# Editing a nanobody against a bacterial Dabb family protein

The target was a bacterial Dabb family protein: MVRHVVMFKMKEGVSKQETARVLKSMDGVCPQIREMEVGIDFLQSERSYDVILSVLVDDEVALEAYQNDLYHCNVVKKFMHANRVSSVAVDYYVD

The starting nanobody, numbered sequentially like the target, was: EVQLVESGGGVVQPGGSLRLSCVASRILSSFFLMAWYRQTPGNQRDWLATITSDGSTFYADSVKGRFTVSRDNAKNTVYLQMNSLRPEDTALYYCRDASKGYWGQGTLVTVSS

Predicted structure:
Amino acid sequence: MVRHVVMFKMKEGVSKQETARVLKSMDGVCPQIREMEVGIDFLQSERSYDVILSVLVDDEVALEAYQNDLYHCNVVKKFMHANRVSSVAVDYYVD
Amino acid sequence: EVQLVESGGGVVQPGGSLRLSCVASRILSSFFLMAWYRQTPGNQRDWLATITSDGSTFYADSVKGRFTVSRDNAKNTVYLQMNSLRPEDTALYYCRDASKGYWGQGTLVTVSS
Repeated sequence: MVRHVVMFKMKEGVSKQETARVLKSMDGVCPQIREMEVGIDFLQSERSYDVILSVLVDDEVALEAYQNDLYHCNVVKKFMHANRVSSVAVDYYVD
Repeated sequence: EVQLVESGGGVVQPGGSLRLSCVASRILSSFFLMAWYRQTPGNQRDWLATITSDGSTFYADSVKGRFTVSRDNAKNTVYLQMNSLRPEDTALYYCRDASKGYWGQGTLVTVSS
């Protein structure tokens, strides 16, 4: 299986709770997602980001389908593009 | 205070139609992401439809072509038009503001002859 992880730094004044709920709205909607987790950073250190998304999909084909999913693109990516400062991502294989 | 109030549930024959309404008691800051769910006893709530602030719509495969979500921003209202109803559509129907995390209390739909 493949895990896709993204960390987001949000613009000042953006609700992190709302951000997490928008990300979680893909659960049960995007068919490629086997499991997902959303977290809000509590430590707020100098190098901390604000919100993390972890998505588990079957393989690289499912990952590409997830990346191009219309709900993901038109709802979630649209929200995140308008409200984030930056993001970083890691993609890796899991057993 | 914010409340979501569903209405329009009732008893309908198979093949019939119902229109559900969801009214926000005050303007939500975004009204960004509104959704309909349903729940049968002993099961989790199932997602049915989502509508965004710009009017984009998304549907679960089980209801696509039979259900239509719409909104009237002037009335802070979201609708679910349900056509070609089947006995398996019998459930408690919930409105949700998915971006703010609010749920309505639900409205019961019964499809029975």

None of these binders was made or tested, so all structures and effects on binding are predictions.

## CDR2 and its neighbour in CDR1

The first mutant combined Asp54→Ser and Phe58→Leu in the binder's CDR2 loop, and was predicted to weaken binding greatly. Asp54 had formed a salt bridge with the target's Lys78, while Phe58 lay against the target's Leu70, Tyr71, Asn74 and Val75. The mutant had no reliable bound position, perhaps because it gave up both a charge pair and a broad packing surface.

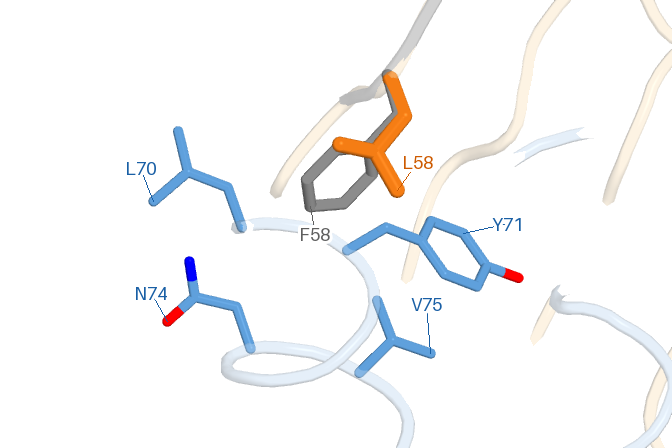
Phe58→Leu overlaid on the earlier pose, with the old side chain gray, the new one orange, and target residues Leu70, Tyr71, Asn74 and Val75 blue. Here and below, any dashes link polar atoms that lie close in one sampled model; the text counts only contacts that most of the models share.

Pairing Phe58→Leu with Leu33→Asn in CDR1 also came out far behind the starting design in the prediction. Leu33 had rested on the target's Val75, a nonpolar partner with nothing to offer asparagine's amide. No convincing complex emerged, though the shared Phe58→Leu edit left asparagine's part in that uncertain.

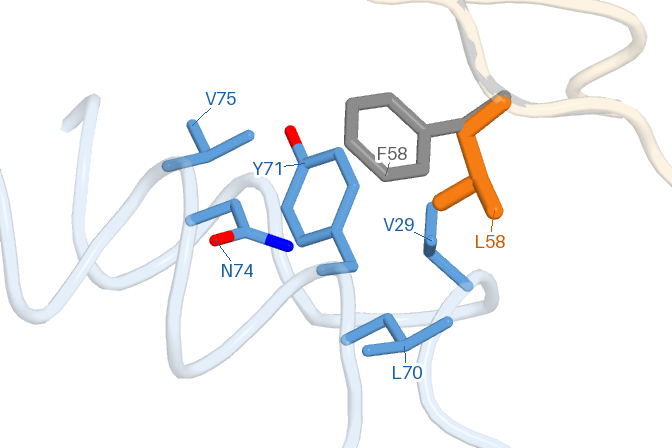
Phe58→Leu on the earlier pose, near target Val29, Leu70, Tyr71, Asn74 and Val75.

## CDR3 and the target helix around Arg21

Ala98→Asp and Lys100→Arg, both in CDR3, were predicted to weaken binding sharply. Ala98 had grazed the target's Arg21, and Lys100 had made a salt bridge to target Glu18 and a backbone hydrogen bond to Arg21. The new charges looked complementary to those partners, so the old contacts did not explain why this mutant could not be placed reliably.

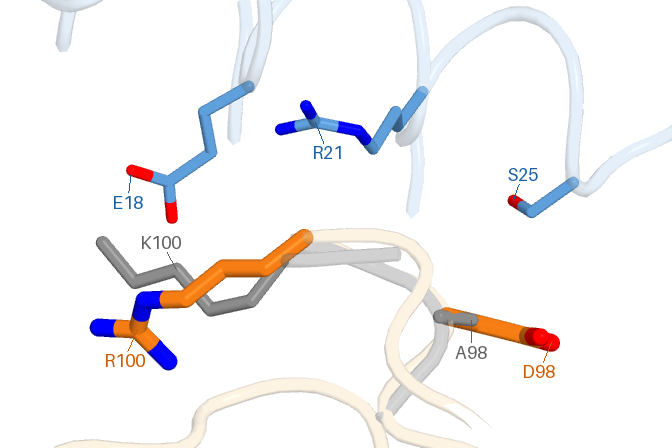
Ala98→Asp and Lys100→Arg on the earlier pose, beside target Glu18, Arg21 and Ser25.

At the same positions, Ala98→Ile and Lys100→Glu were predicted to strengthen binding, making this the best design so far. Ile98 reached the target's Ser25, while Glu100 lost lysine's salt bridge and hydrogen bond and only brushed target Arg21. The larger side chain's packing at 98 may have outweighed those losses. Both edits were carried forward.

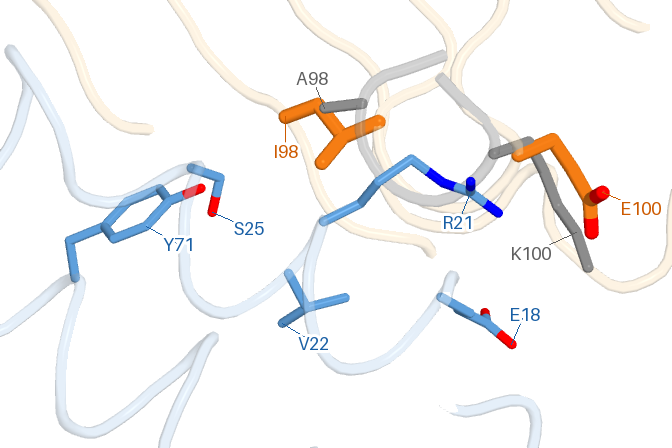
Ala98→Ile and Lys100→Glu with target Glu18, Arg21, Val22, Ser25 and Tyr71.

## CDR1 and the loops beside it

Phe32→Tyr with Leu33→Glu, in CDR1, fell far behind the best design so far in the prediction. Phe32, originally against the target's Val22 and Phe79, by now only skimmed its Glu18, while Leu33 still met its Val75. The mutant lacked a dependable binding mode, plausibly because burying a charge against valine costs the charge its surrounding water.

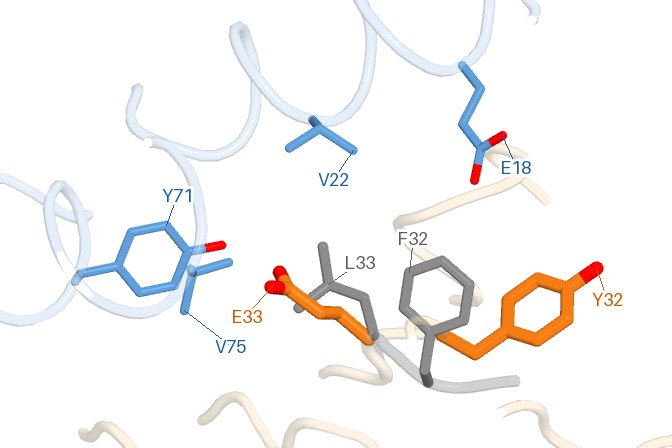
Phe32→Tyr and Leu33→Glu on the earlier pose, near target Glu18, Val22, Tyr71 and Val75.

Predicted binding was also much weaker with Phe32→Ile and the CDR3 edit Gly101→Arg. The original residues had made only glancing contact with the target's Glu18 and Arg21, respectively. Arginine might have been repelled by Arg21, but such light contacts did little to explain the absence of a credible complex.

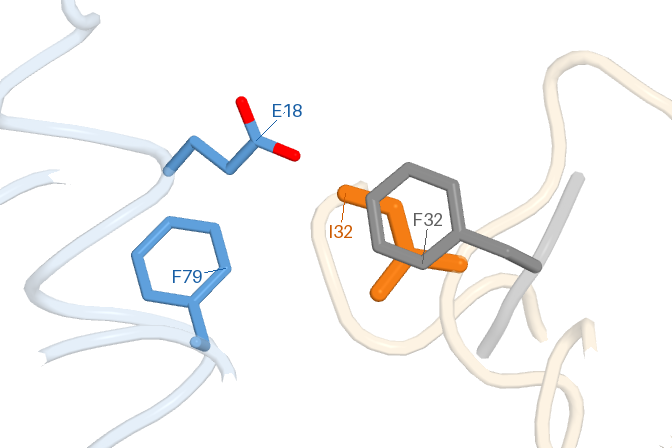
Phe32→Ile on the earlier pose, beside target Glu18 and Phe79.

Thr50→Phe in CDR2 and Ser99→Lys in CDR3 were together predicted to weaken binding severely. Thr50 had sat against the target's Tyr71, and Ser99 against its Glu18, with a backbone hydrogen bond to its Arg21. Both replacements were much larger and may have crowded these sites, although no trustworthy structure was available to show it.

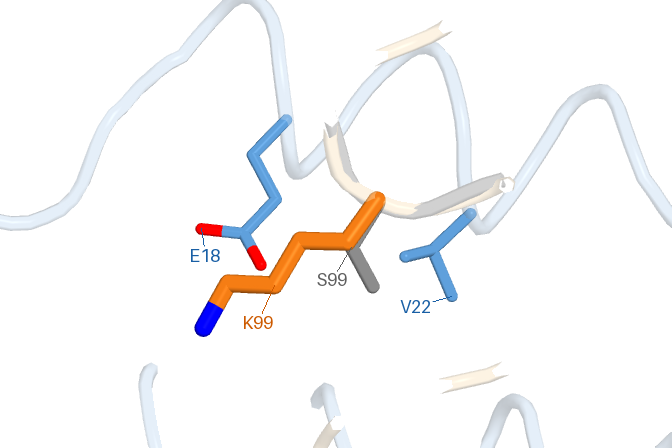
Ser99→Lys on the earlier pose, near target Glu18 and Val22.

The CDR1 pair Ser30→Gly and Leu33→Phe came out far behind in the prediction. Ser30 had hardly reached the target's Glu18, whereas Leu33 packed against its Val75. The mutant's placement was uncertain. Glycine could have loosened the loop, or the rigid ring could have been too large for leucine's space.

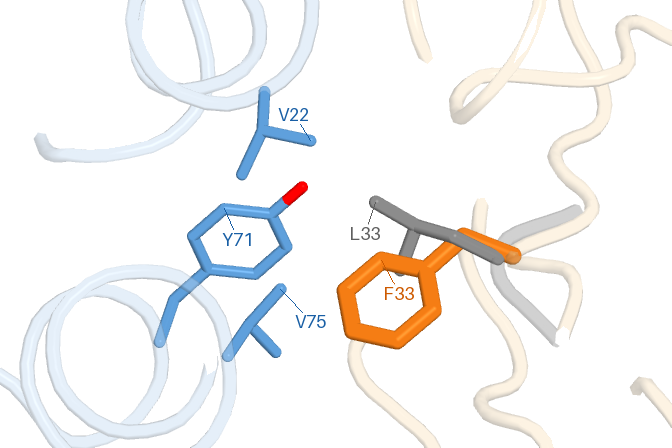
Leu33→Phe on the earlier pose, among target Val22, Tyr71 and Val75.

Ser30→Leu with Ile98→Val in CDR3 was predicted to weaken binding. Leu30 found no lasting target contact in place of serine's faint one. Val98, one carbon smaller than isoleucine, merely grazed the target's Arg21 and Ser25, suggesting that isoleucine's extra reach mattered for packing against Ser25.

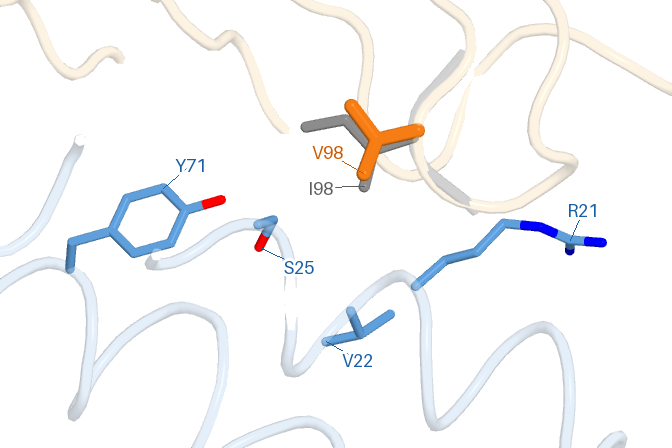
Ile98→Val with target Arg21, Val22, Ser25 and Tyr71.

## Across the target's helices

Phe58→Val in CDR2 and Ser99→Leu in CDR3 came out ahead in the prediction, and both joined the best design so far. Phe58 had been covering the target's Leu70, Tyr71 and Val75, of which Val58 kept only Tyr71. Leu99 preserved serine's contact with target Glu18 and backbone hydrogen bond to Arg21, and also reached target Phe79.

Elsewhere, the binder's Leu33 gained contact with target Val22, and its framework residue Trp47 with target Tyr71. A smaller side chain in one loop and a longer nonpolar one in another may have let the nanobody settle more snugly, though neither edit was tried alone.

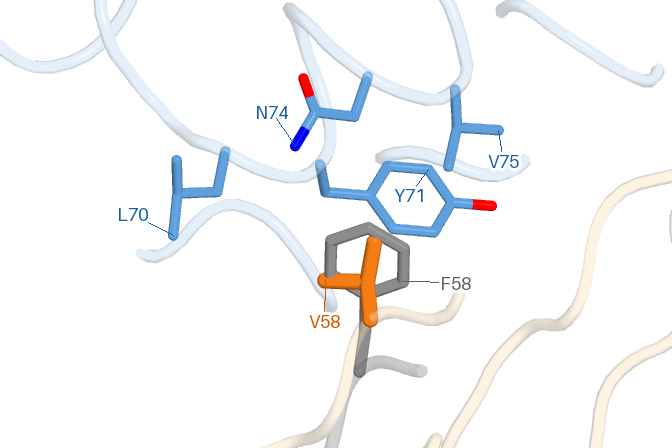
Phe58→Val with target Leu70, Tyr71, Asn74 and Val75.

Made on this new background, Leu33→Val and Ile98→Glu were predicted to weaken binding greatly. Leu33 had spanned the target's Val22 and Val75, and Ile98 had leaned on its Ser25. Shortening one side chain and charging the other probably undermined packing on both helices, and no clear bound arrangement remained.

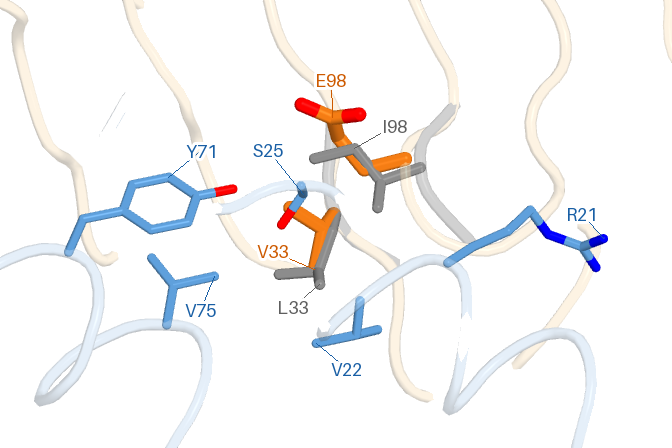
Leu33→Val and Ile98→Glu on the earlier pose, near target Arg21, Val22, Ser25 and Val75.

Thr52→Gly in CDR2 with Gly101→Ile in CDR3 landed far behind in the prediction. Thr52 had lightly touched the target's Asn74 and Val75, and Gly101 its Arg21. These marginal contacts did not account for the loss of a reliable complex. Adding one glycine and removing another may instead have changed the loops' shapes.

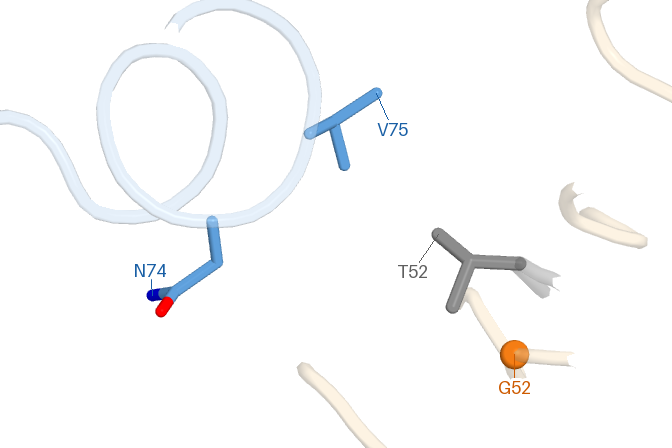
Thr52→Gly beside target Asn74 and Val75.

## CDR3 and position 33 of CDR1

With Leu99→Tyr and Gly101→Lys, predicted binding weakened steeply. Leu99 had fitted against the target's Glu18 and Phe79, with Gly101 at the edge of its Arg21. The mutant could not be positioned with confidence, but tyrosine may have been too bulky, and lysine may have brought two positive charges together.

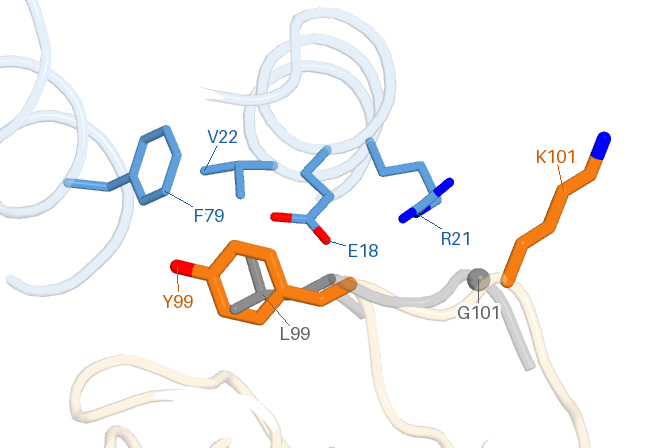
Leu99→Tyr and Gly101→Lys with target Glu18, Arg21, Val22 and Phe79.

Ile98→Gly and Leu99→Ser trailed the best design so far by a wide margin in the prediction. They removed the side chains that had reached the target's Ser25 and Phe79, leaving no well-defined complex. Earlier designs had accommodated Ser99, which cast suspicion on Gly98 or on losing both nonpolar groups at once.

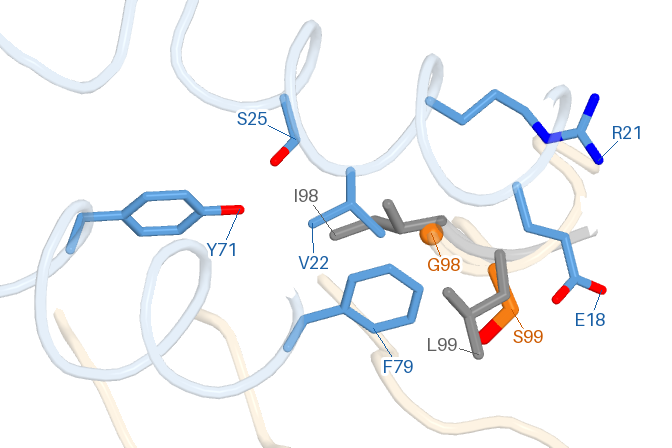
Ile98→Gly and Leu99→Ser on the earlier pose, near target Glu18, Arg21, Ser25 and Phe79.

Leu33→Ile and Glu100→Pro were predicted to strengthen binding greatly, and both were kept in the best design so far. Ile33 held on to the target's Val75 but lost leucine's contact with Val22. Glu100 had come to lie near the target's Glu18, putting two negative charges together, whereas Pro100 just skimmed Glu18 and Arg21.

Relief from that repulsion was a plausible source of the gain. Proline also restricts the backbone and may have steadied CDR3, but its contribution could not be separated from isoleucine's.

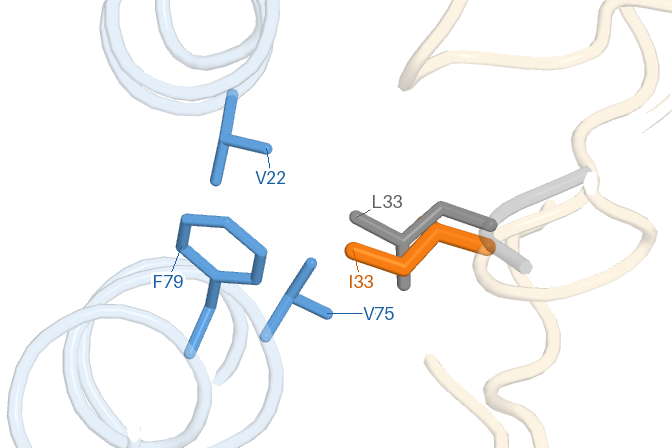
Leu33→Ile with target Val22, Val75 and Phe79.

Against that design, Leu99→Arg and Gly101→Gln came out far behind in the prediction. Arginine might have paired with the target's Glu18, yet no credible binding mode appeared. It replaced leucine's nonpolar contact with target Phe79 and could have been repelled by target Arg21, while glutamine added bulk where glycine had grazed that same residue.

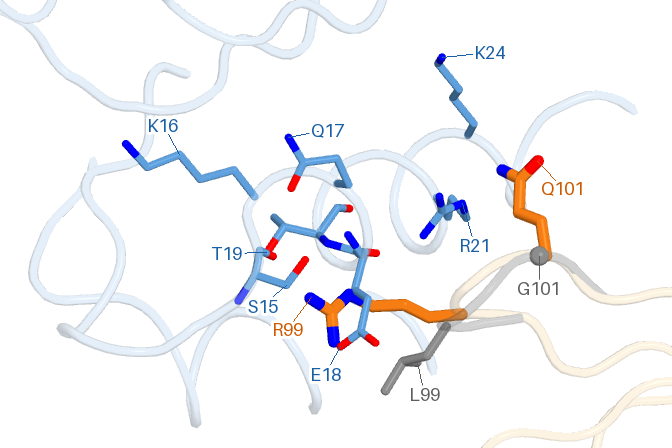
Leu99→Arg and Gly101→Gln on the earlier pose, near target residues including Gln17, Glu18, Arg21 and Lys24.

For Ile33→Thr with Gly101→Ser, the prediction was much weaker binding. Threonine branches like isoleucine but is shorter and more polar, so it probably covered the target's Val75 less well. Serine may also have constrained the backbone beside target Arg21. Without a dependable structure, either explanation remained open.

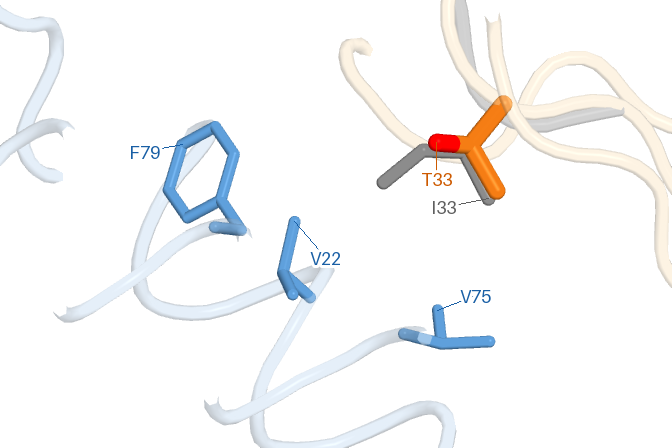
Ile33→Thr on the earlier pose, beside target Val22, Val75 and Phe79.

Pro100→Val and Gly101→Ile were predicted to weaken binding by a large margin. Val100 still brushed the target's Arg21, Ile101 packed against it where glycine had scarcely touched, and the binder's Leu99 gained target Val22. The contacts therefore did not explain the decline, which may have reflected a loop shape that depended on proline followed by glycine.

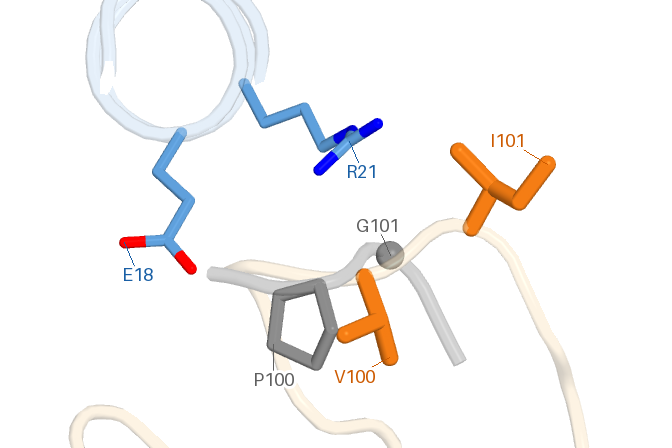
Pro100→Val and Gly101→Ile with target Glu18 and Arg21.

## The whole interface

The best design overall carried Leu33→Ile, Phe58→Val, Ala98→Ile, Ser99→Leu and Lys100→Pro, the last by way of glutamate. It came out far ahead of the starting nanobody in the prediction, with a confidently modelled interface.

Its sequence was: EVQLVESGGGVVQPGGSLRLSCVASRILSSFFIMAWYRQTPGNQRDWLATITSDGSTVYADSVKGRFTVSRDNAKNTVYLQMNSLRPEDTALYYCRDILPGYWGQGTLVTVSS

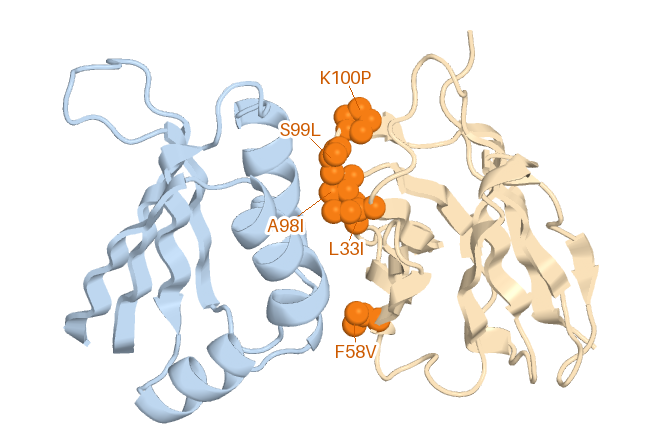
The final complex, with the target pale blue, the binder pale orange and side chains that differ from the start as orange spheres.

The predictions favored medium-sized aliphatic side chains against this target's helices. In the final binder, Ile33 met target Val75, Val58 met target Leu70 and Tyr71, and Ile98 met target Val22 and Ser25. Leu99 lay against the target's Glu18 and Phe79 and made a backbone hydrogen bond to its Arg21. Pro100 and Gly101 made little contact and may have served mainly to shape CDR3.

Unchanged binder residues completed the site. Trp47 packed against target Val29 and Tyr71, and Thr50 against target Tyr71 and Val75. The target's Lys78 took polar partners, a salt bridge from Asp54 and a hydrogen bond from Ser56.

Because every mutant carried two edits, rules for single positions remain inferences. The predictions disfavored polar, aromatic or shorter replacements at binder position 33, charged or smaller ones for Ile98, and positively charged or aromatic ones at 99. Every mutant that replaced Phe32 or Gly101 also fell behind. They favored keeping those two residues, fitting nonpolar side chains closely to the helices, and keeping negative charge away from the target's Glu18.